Fitting a minibinder to the helical face of HcpC

The surface covered by this binder was a stretch of helices on HcpC, a putative beta-lactamase from Haemophilus. Aromatic and aliphatic side chains filled its middle, and charged residues lined its edges. Every structure and binding effect described here came from computation, and none from measurement.

The target sequence, possibly a single domain of the protein: MYFEGRGVKQDDFEAMKWFSKAAEQGNAKAQFIVGGLYWFGKGVQVNKSLAKEWLGKACDNGDQQGCEFYGKLNRGEM

The starting design, an 88-residue minibinder: EKTKKIAKKVEAKAEEKAENVDEDGIEDVIEDLVIVILEAVDEFFEANDDDGGGGGDDDLLKWFAIISFAEYLFAKVLKIIKKKLKKK

In silico complex, binder last:
């Protein structure tokens, strides 16, 4: 009945859940990390569109790496 | 080296914050420790930021390294919390 055997490690799933909560609360580094989790498919299924949205939010909240990556994705440089 | 020092600091804070945790306080403790992790990751990679390469592969490697370290720290913290929550 539990989530074991889904092919995703439990710790990766829990990390995604808690980092996502911080990102929803406006933490820019969390938003940058959650973007990466979606981009690389760690703890979640790959979703590059959502990853880009989180980078934009990270940029808006002051994360320079978020701004840099968001811009590069918009220009097709990543 | 610096990675190990940062991880030990995070583990020490996890031990302290989880000292008296119960089922009612667990989510608040995890939220606090997530903030601790995020600050540690930011400090580590900010201090080791190189000249920024400029190639897309270097950017993706940096991004992956950051999230991998954050997940590594989270796994360490979660083990500490689960140990404290075991009913004894």
């Amino acid at each position: 009945m539990y989530f074991e055997g889904r092919g995703v490690k439990q710790d990766d799933f829990e990390a995604m859940k808690w980092f996502s909560k911080a990102a929803e609360q406006g933490n820019a580094k969390a938003q940058f990390i959650v973007g990466g989790l979606y981009w690389f498919g760690k703890g979640v299924q790959v979703n590059k569109s959502l990853a880009k949205e989180w980078l934009g939010k990270a940029c808006d909240n002051g994360d320079q790496q978020g701004c840099e990556f968001y811009g590069k994705l918009n220009r097709g440089e990543m | 080296e610096k990675t190990k020092k940062i991880a030990k600091k995070v583990e020490a804070k996890a031990e302290e914050k989880a000292e008296n945790v119960d089922e009612d306080g667990i989510e608040d403790v995890i939220e606090d420790l997530v903030i601790v992790i995020l600050e540690a990751v930011d400090e580590f990679f900010e201090a080791n930021d190189d000249d920024g390469g400029g190639g897309g592969d270097d950017d993706l490697l940096k991004w992956f390294a950051i999230i991998s370290f954050a997940e590594y720290l989270f796994a360490k913290v979660l083990k500490i919390i689960k140990k404290k929550l075991k009913k004894k």

The binder's second helix lay across the target's Trp18, Phe19 and Lys29. Its third ran from the target's Trp18 to a hollow lined by Phe32, Trp39, Phe40 and Phe69. Each candidate added binder mutations to the parent, meaning the best design so far, and was compared with it.

The first candidate combined D42R and D59E, and computed binding stayed about level. On the second helix, Arg42 gave up a salt bridge to the target's Lys29 but escaped a nearby like charge, the target's Asp63. On the third, Glu59 kept its salt bridge to the target's Lys72 and no longer sat close to Glu68. The gains and losses may have cancelled.

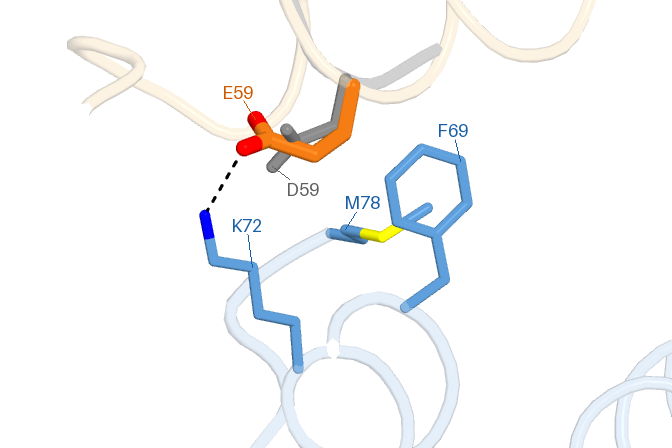
D59E beside the target's Phe69, Lys72 and Met78, with the old side chain in gray, the new one in orange and target residues in blue. Here and below, any dashes link polar atoms that lie close in one sampled model; the text counts only contacts that most of the models share.

W63F with F74M, both on the third helix, was predicted to be harmless but no advance. The binder's Trp63 had filled the hollow and hydrogen-bonded to the backbone of the target's Phe32. Phenylalanine cannot make that bond, yet it kept most of the packing. Met74 lost the target's Glu14 while holding Ala15, Trp18 and Phe19.

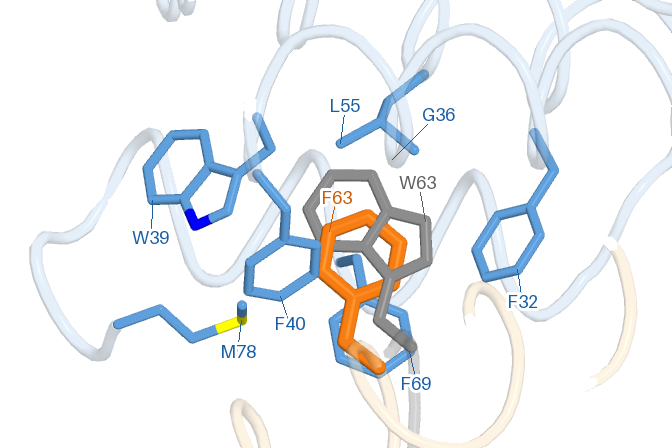
W63F among the target's Phe32, Trp39, Phe40 and Phe69.

Pairing E31D with F74M left predicted affinity much the same. The shorter Asp31, on the second helix, slipped off the target's Trp18 but still paired with Lys21. The binder's Leu78 now touched Trp18, and its Lys82 bridged to the target's Glu14, perhaps making up the difference.

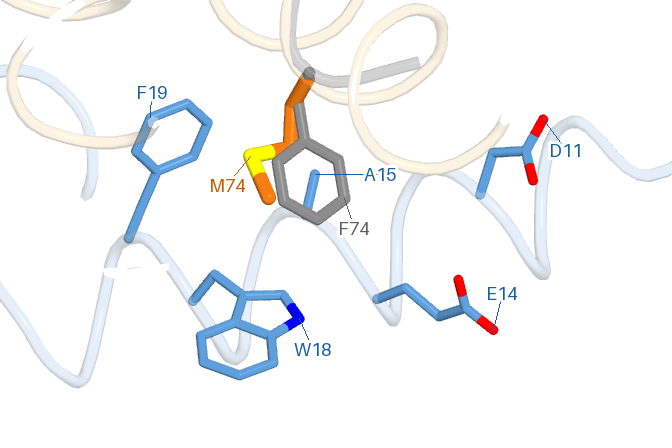
F74M near the target's Glu14, Ala15, Trp18 and Phe19.

With E31K and D42E, the modelled interface neither improved nor deteriorated appreciably. Reversing the charge at binder position 31 broke the salt bridge to the target's Lys21, but the binder's Glu27 took it over. Glu42 rested against the target's Lys29 without the former ion pair.

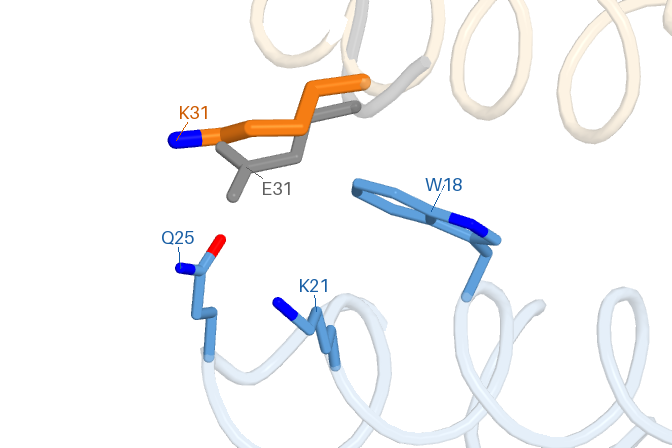
E31K beside the target's Trp18 and Lys21.

L38E and W63F together made little difference to computed binding. The binder's Leu38, on the second helix, had touched the target's Phe19, Lys29 and Ala30. Glutamate let go of Phe19 and hydrogen-bonded to Asn27, suggesting room for a polar group there. Phe63 again occupied the hollow.

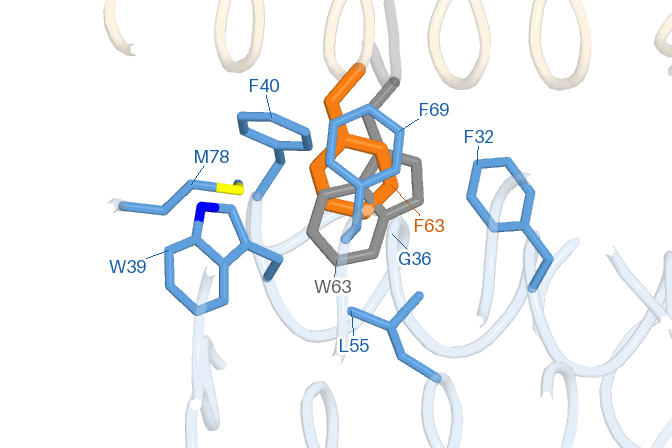
W63F with the target's Phe32, Trp39, Phe40 and Leu55.

Next came E27D and I67L, which were predicted to be neutral. On the second helix, Asp27 leaned on the target's Trp18 as glutamate had. On the third, Leu67 lost the target's Ile33 but kept Gly36, Leu37, Phe40 and Lys42, so either branched hydrophobic shape seemed to fit.

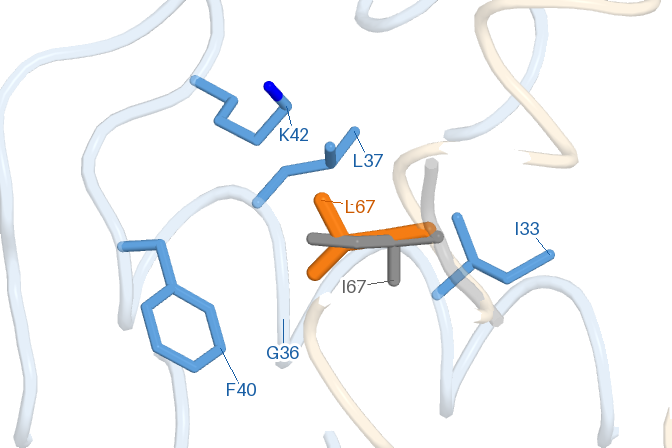
I67L near the target's Ile33, Gly36, Leu37 and Phe40.

Predicted affinity held steady under E31D and L38A. The binder's Asp31 retained both the target's Trp18 and Lys21 this time. Ala38 was too short to reach the target's Phe19 but still met Lys29 and Ala30, implying that leucine's bulk was dispensable.

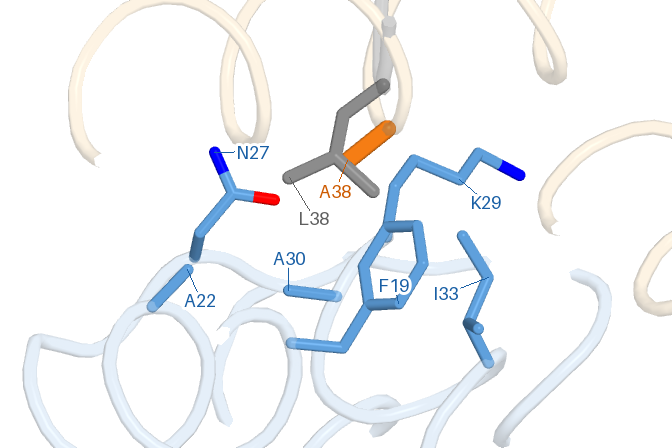
L38A facing the target's Phe19, Lys29 and Ala30.

I35L and A75R scarcely moved computed binding. Either side chain at position 35 of the second helix only grazed the target's Asn27. On the third helix, Ala75 had brushed the target's Asp11, and arginine reached out to form a salt bridge with Asp12. Such pairs often add little at a rim, where water competes for both charges.

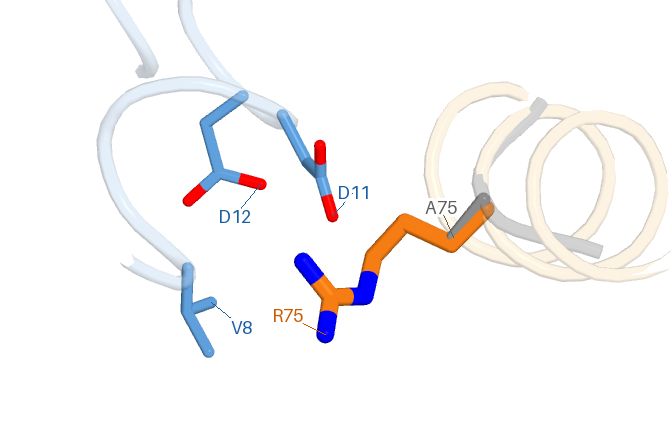
A75R near the target's Asp11 and Asp12.

When L38K was combined with E71L, predicted affinity fell. The binder's Lys38 lost the target's Phe19 and Ala30 and touched only Lys29, another positive residue. Leu71, on the third helix, packed against the target's Asp12, Leu37 and Lys42, but could not keep glutamate's salt bridge to Lys42. An ill-placed lysine or a greasy group between charges could have been responsible, and neither mutation was tried alone. The starting design remained the parent.

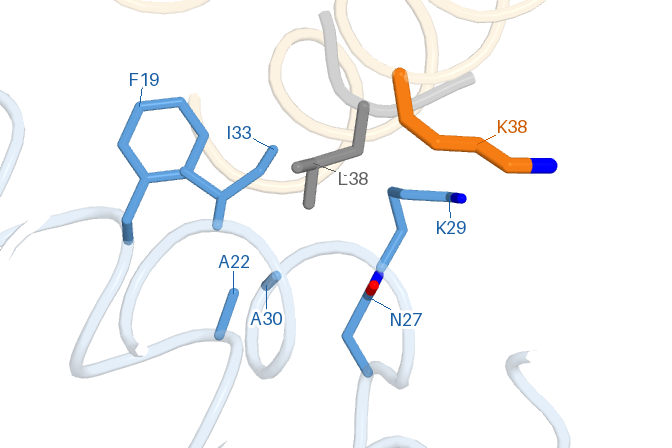
L38K beside the target's Phe19, Lys29 and Ala30.

E27M with L60M produced no clear change in the modelled interface. The binder's Met27 kept the contact with the target's Trp18. Near the start of the third helix, Met60 still touched the target's Trp39 and Met78 but lost leucine's contact with Phe40.

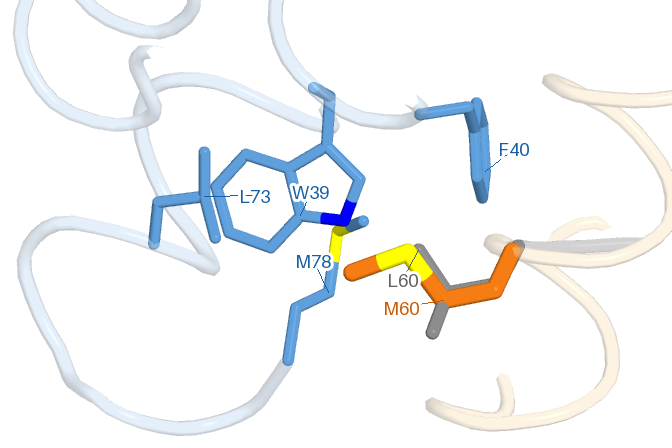
L60M near the target's Trp39, Phe40 and Met78.

E27Y and F64T were predicted to be harmless as a pair. The binder's Tyr27 lay against the target's Trp18, and Thr64, on the third helix, still reached the target's Phe40. The binder's Ile67 and Glu71 shed some packing. Neither position 27 nor 64 appeared to depend on having a ring.

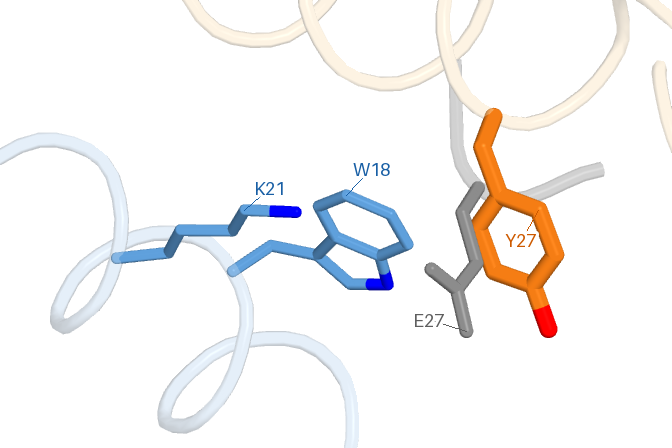
E27Y beside the target's Trp18 and Lys21.

After E27K and S68Q, computed binding was again about unchanged. The binder's Lys27 met the target's Trp18, just as acidic and uncharged residues had. On the third helix, Ser68 had made no lasting contact, and glutamine only skimmed the target's Lys42.

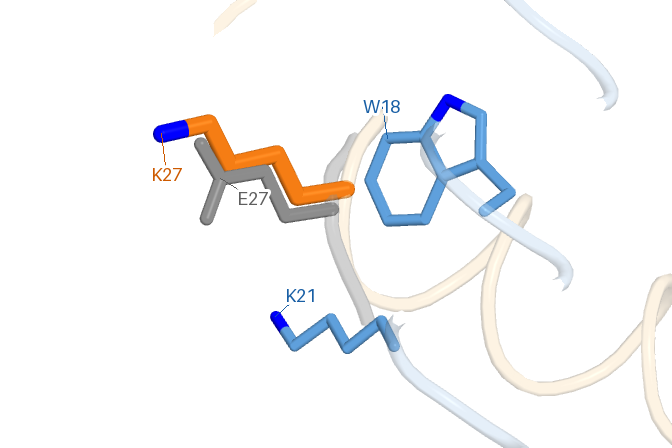
E27K next to the target's Trp18 and Lys21.

The candidate carrying W63F and I66A improved the modelled interface. The binder's Phe63 sat in the hollow without the backbone hydrogen bond, while Ala66, a turn along the helix, withdrew from the target's Phe32. The binder's Phe45 now packed against Phe32, so the smaller side chains may have made room for it. The gain came despite the binder's Glu71 losing its salt bridge to the target's Lys42. W63F had brought no advance with other partners, which pointed to I66A or the combination. This candidate became the parent.

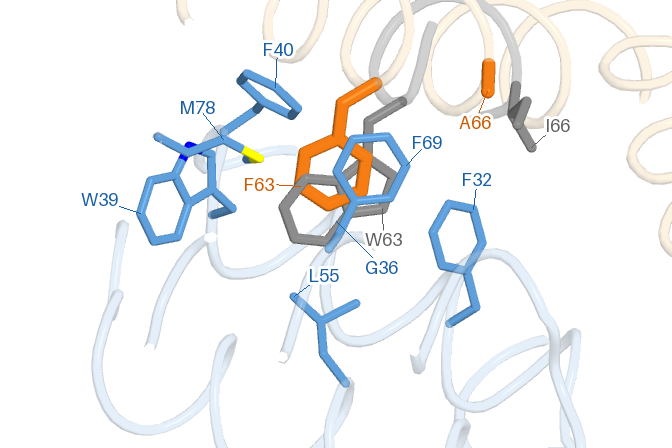
W63F and I66A near the target's Phe32, Trp39, Phe40 and Phe69.

On that parent, L38M and K82A left predicted affinity roughly where it was. The binder's Met38 exchanged the target's Phe19 for Asn27 and kept Lys29 and Ala30. Lys82, late in the third helix, had only brushed the target's Asp11, so alanine had little to lose. Neither mutation was kept.

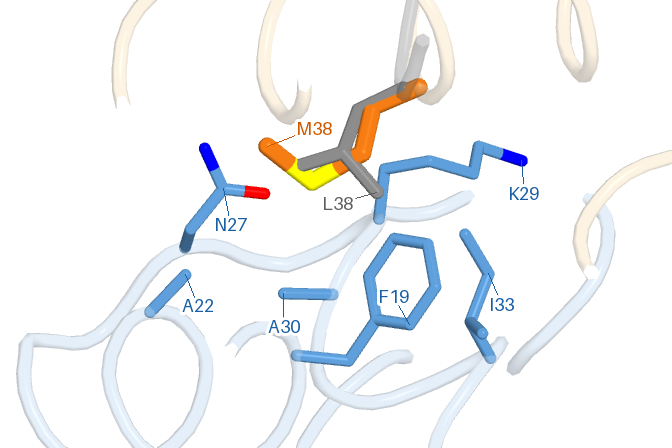
L38M near the target's Phe19, Asn27, Lys29 and Ala30.

Computed binding went up with L60M and F64R. In this parent, the binder's Leu60 touched only the target's Trp39, whereas flexible methionine also reached Phe40 and Met78. Arg64 stayed on the target's Phe40 and left Lys42. Arginine can lie against an aromatic ring while keeping its charge in water, which may have suited this edge. L60M had shown no benefit in its earlier pairing, so the new background or F64R may have mattered. Both mutations were carried forward.

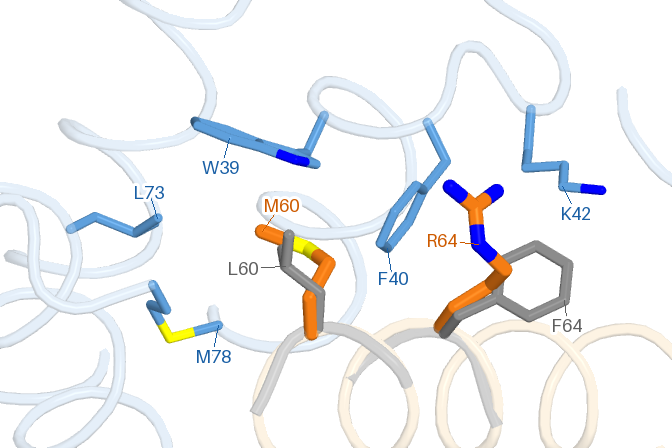
L60M and F64R beside the target's Trp39, Phe40, Lys42 and Met78.

With M60F and F74M, the modelled interface deteriorated. The binder's Phe60 kept the target's Phe40 but lost Trp39 and Met78. Met74 traded the target's Glu14 for Phe19. Since F74M had been tolerated in earlier pairings, the rigid ring at position 60 was the likelier cause, though it was never isolated.

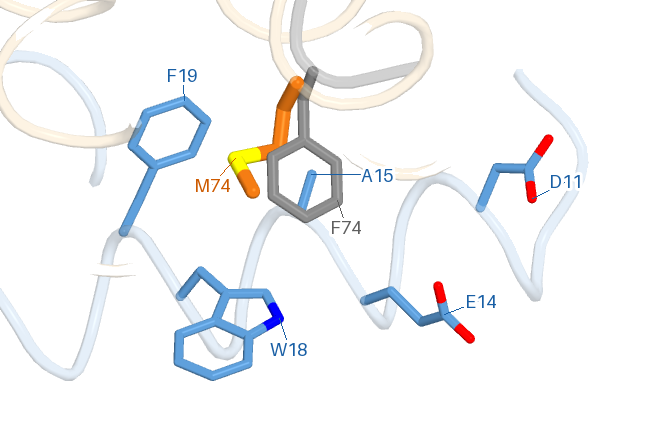
F74M with the target's Glu14, Ala15, Trp18 and Phe19.

The best design overall carried L60M, W63F, F64R and I66A. Its predicted binding was far better than that of the starting design, and its interface was modelled with confidence.

The final sequence: EKTKKIAKKVEAKAEEKAENVDEDGIEDVIEDLVIVILEAVDEFFEANDDDGGGGGDDDMLKFRAAISFAEYLFAKVLKIIKKKLKKK

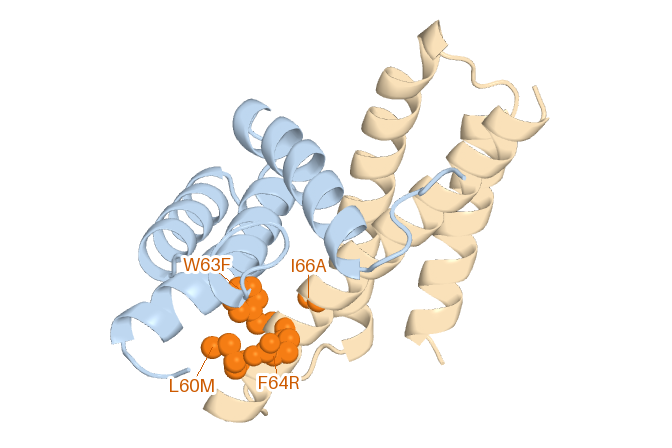
The whole final complex, with the target in pale blue, the binder in pale orange and side chains that differ from the start as orange spheres.

For this target, the predictions favored a closely packed hydrophobic center. That meant an aromatic ring at binder position 63 in the hollow, a small residue at 66, and Phe45 against the target's Phe32. Beside these, they favored flexible methionine at 60 together with arginine at 64, around the target's Phe40, and accepted isoleucine or leucine at 67.

The binder's Ile30, Val34 and Ile37, never varied, covered the target's Trp18 and Phe19, helped by phenylalanine or methionine at 74. Position 27 took almost anything tried. Acidic residues at binder positions 31, 42 and 59 paired with target lysines, but rearranging edge charges brought no predicted gain. The combinations the predictions disfavored were lysine at 38 with leucine at 71, and phenylalanine at 60 with methionine at 74.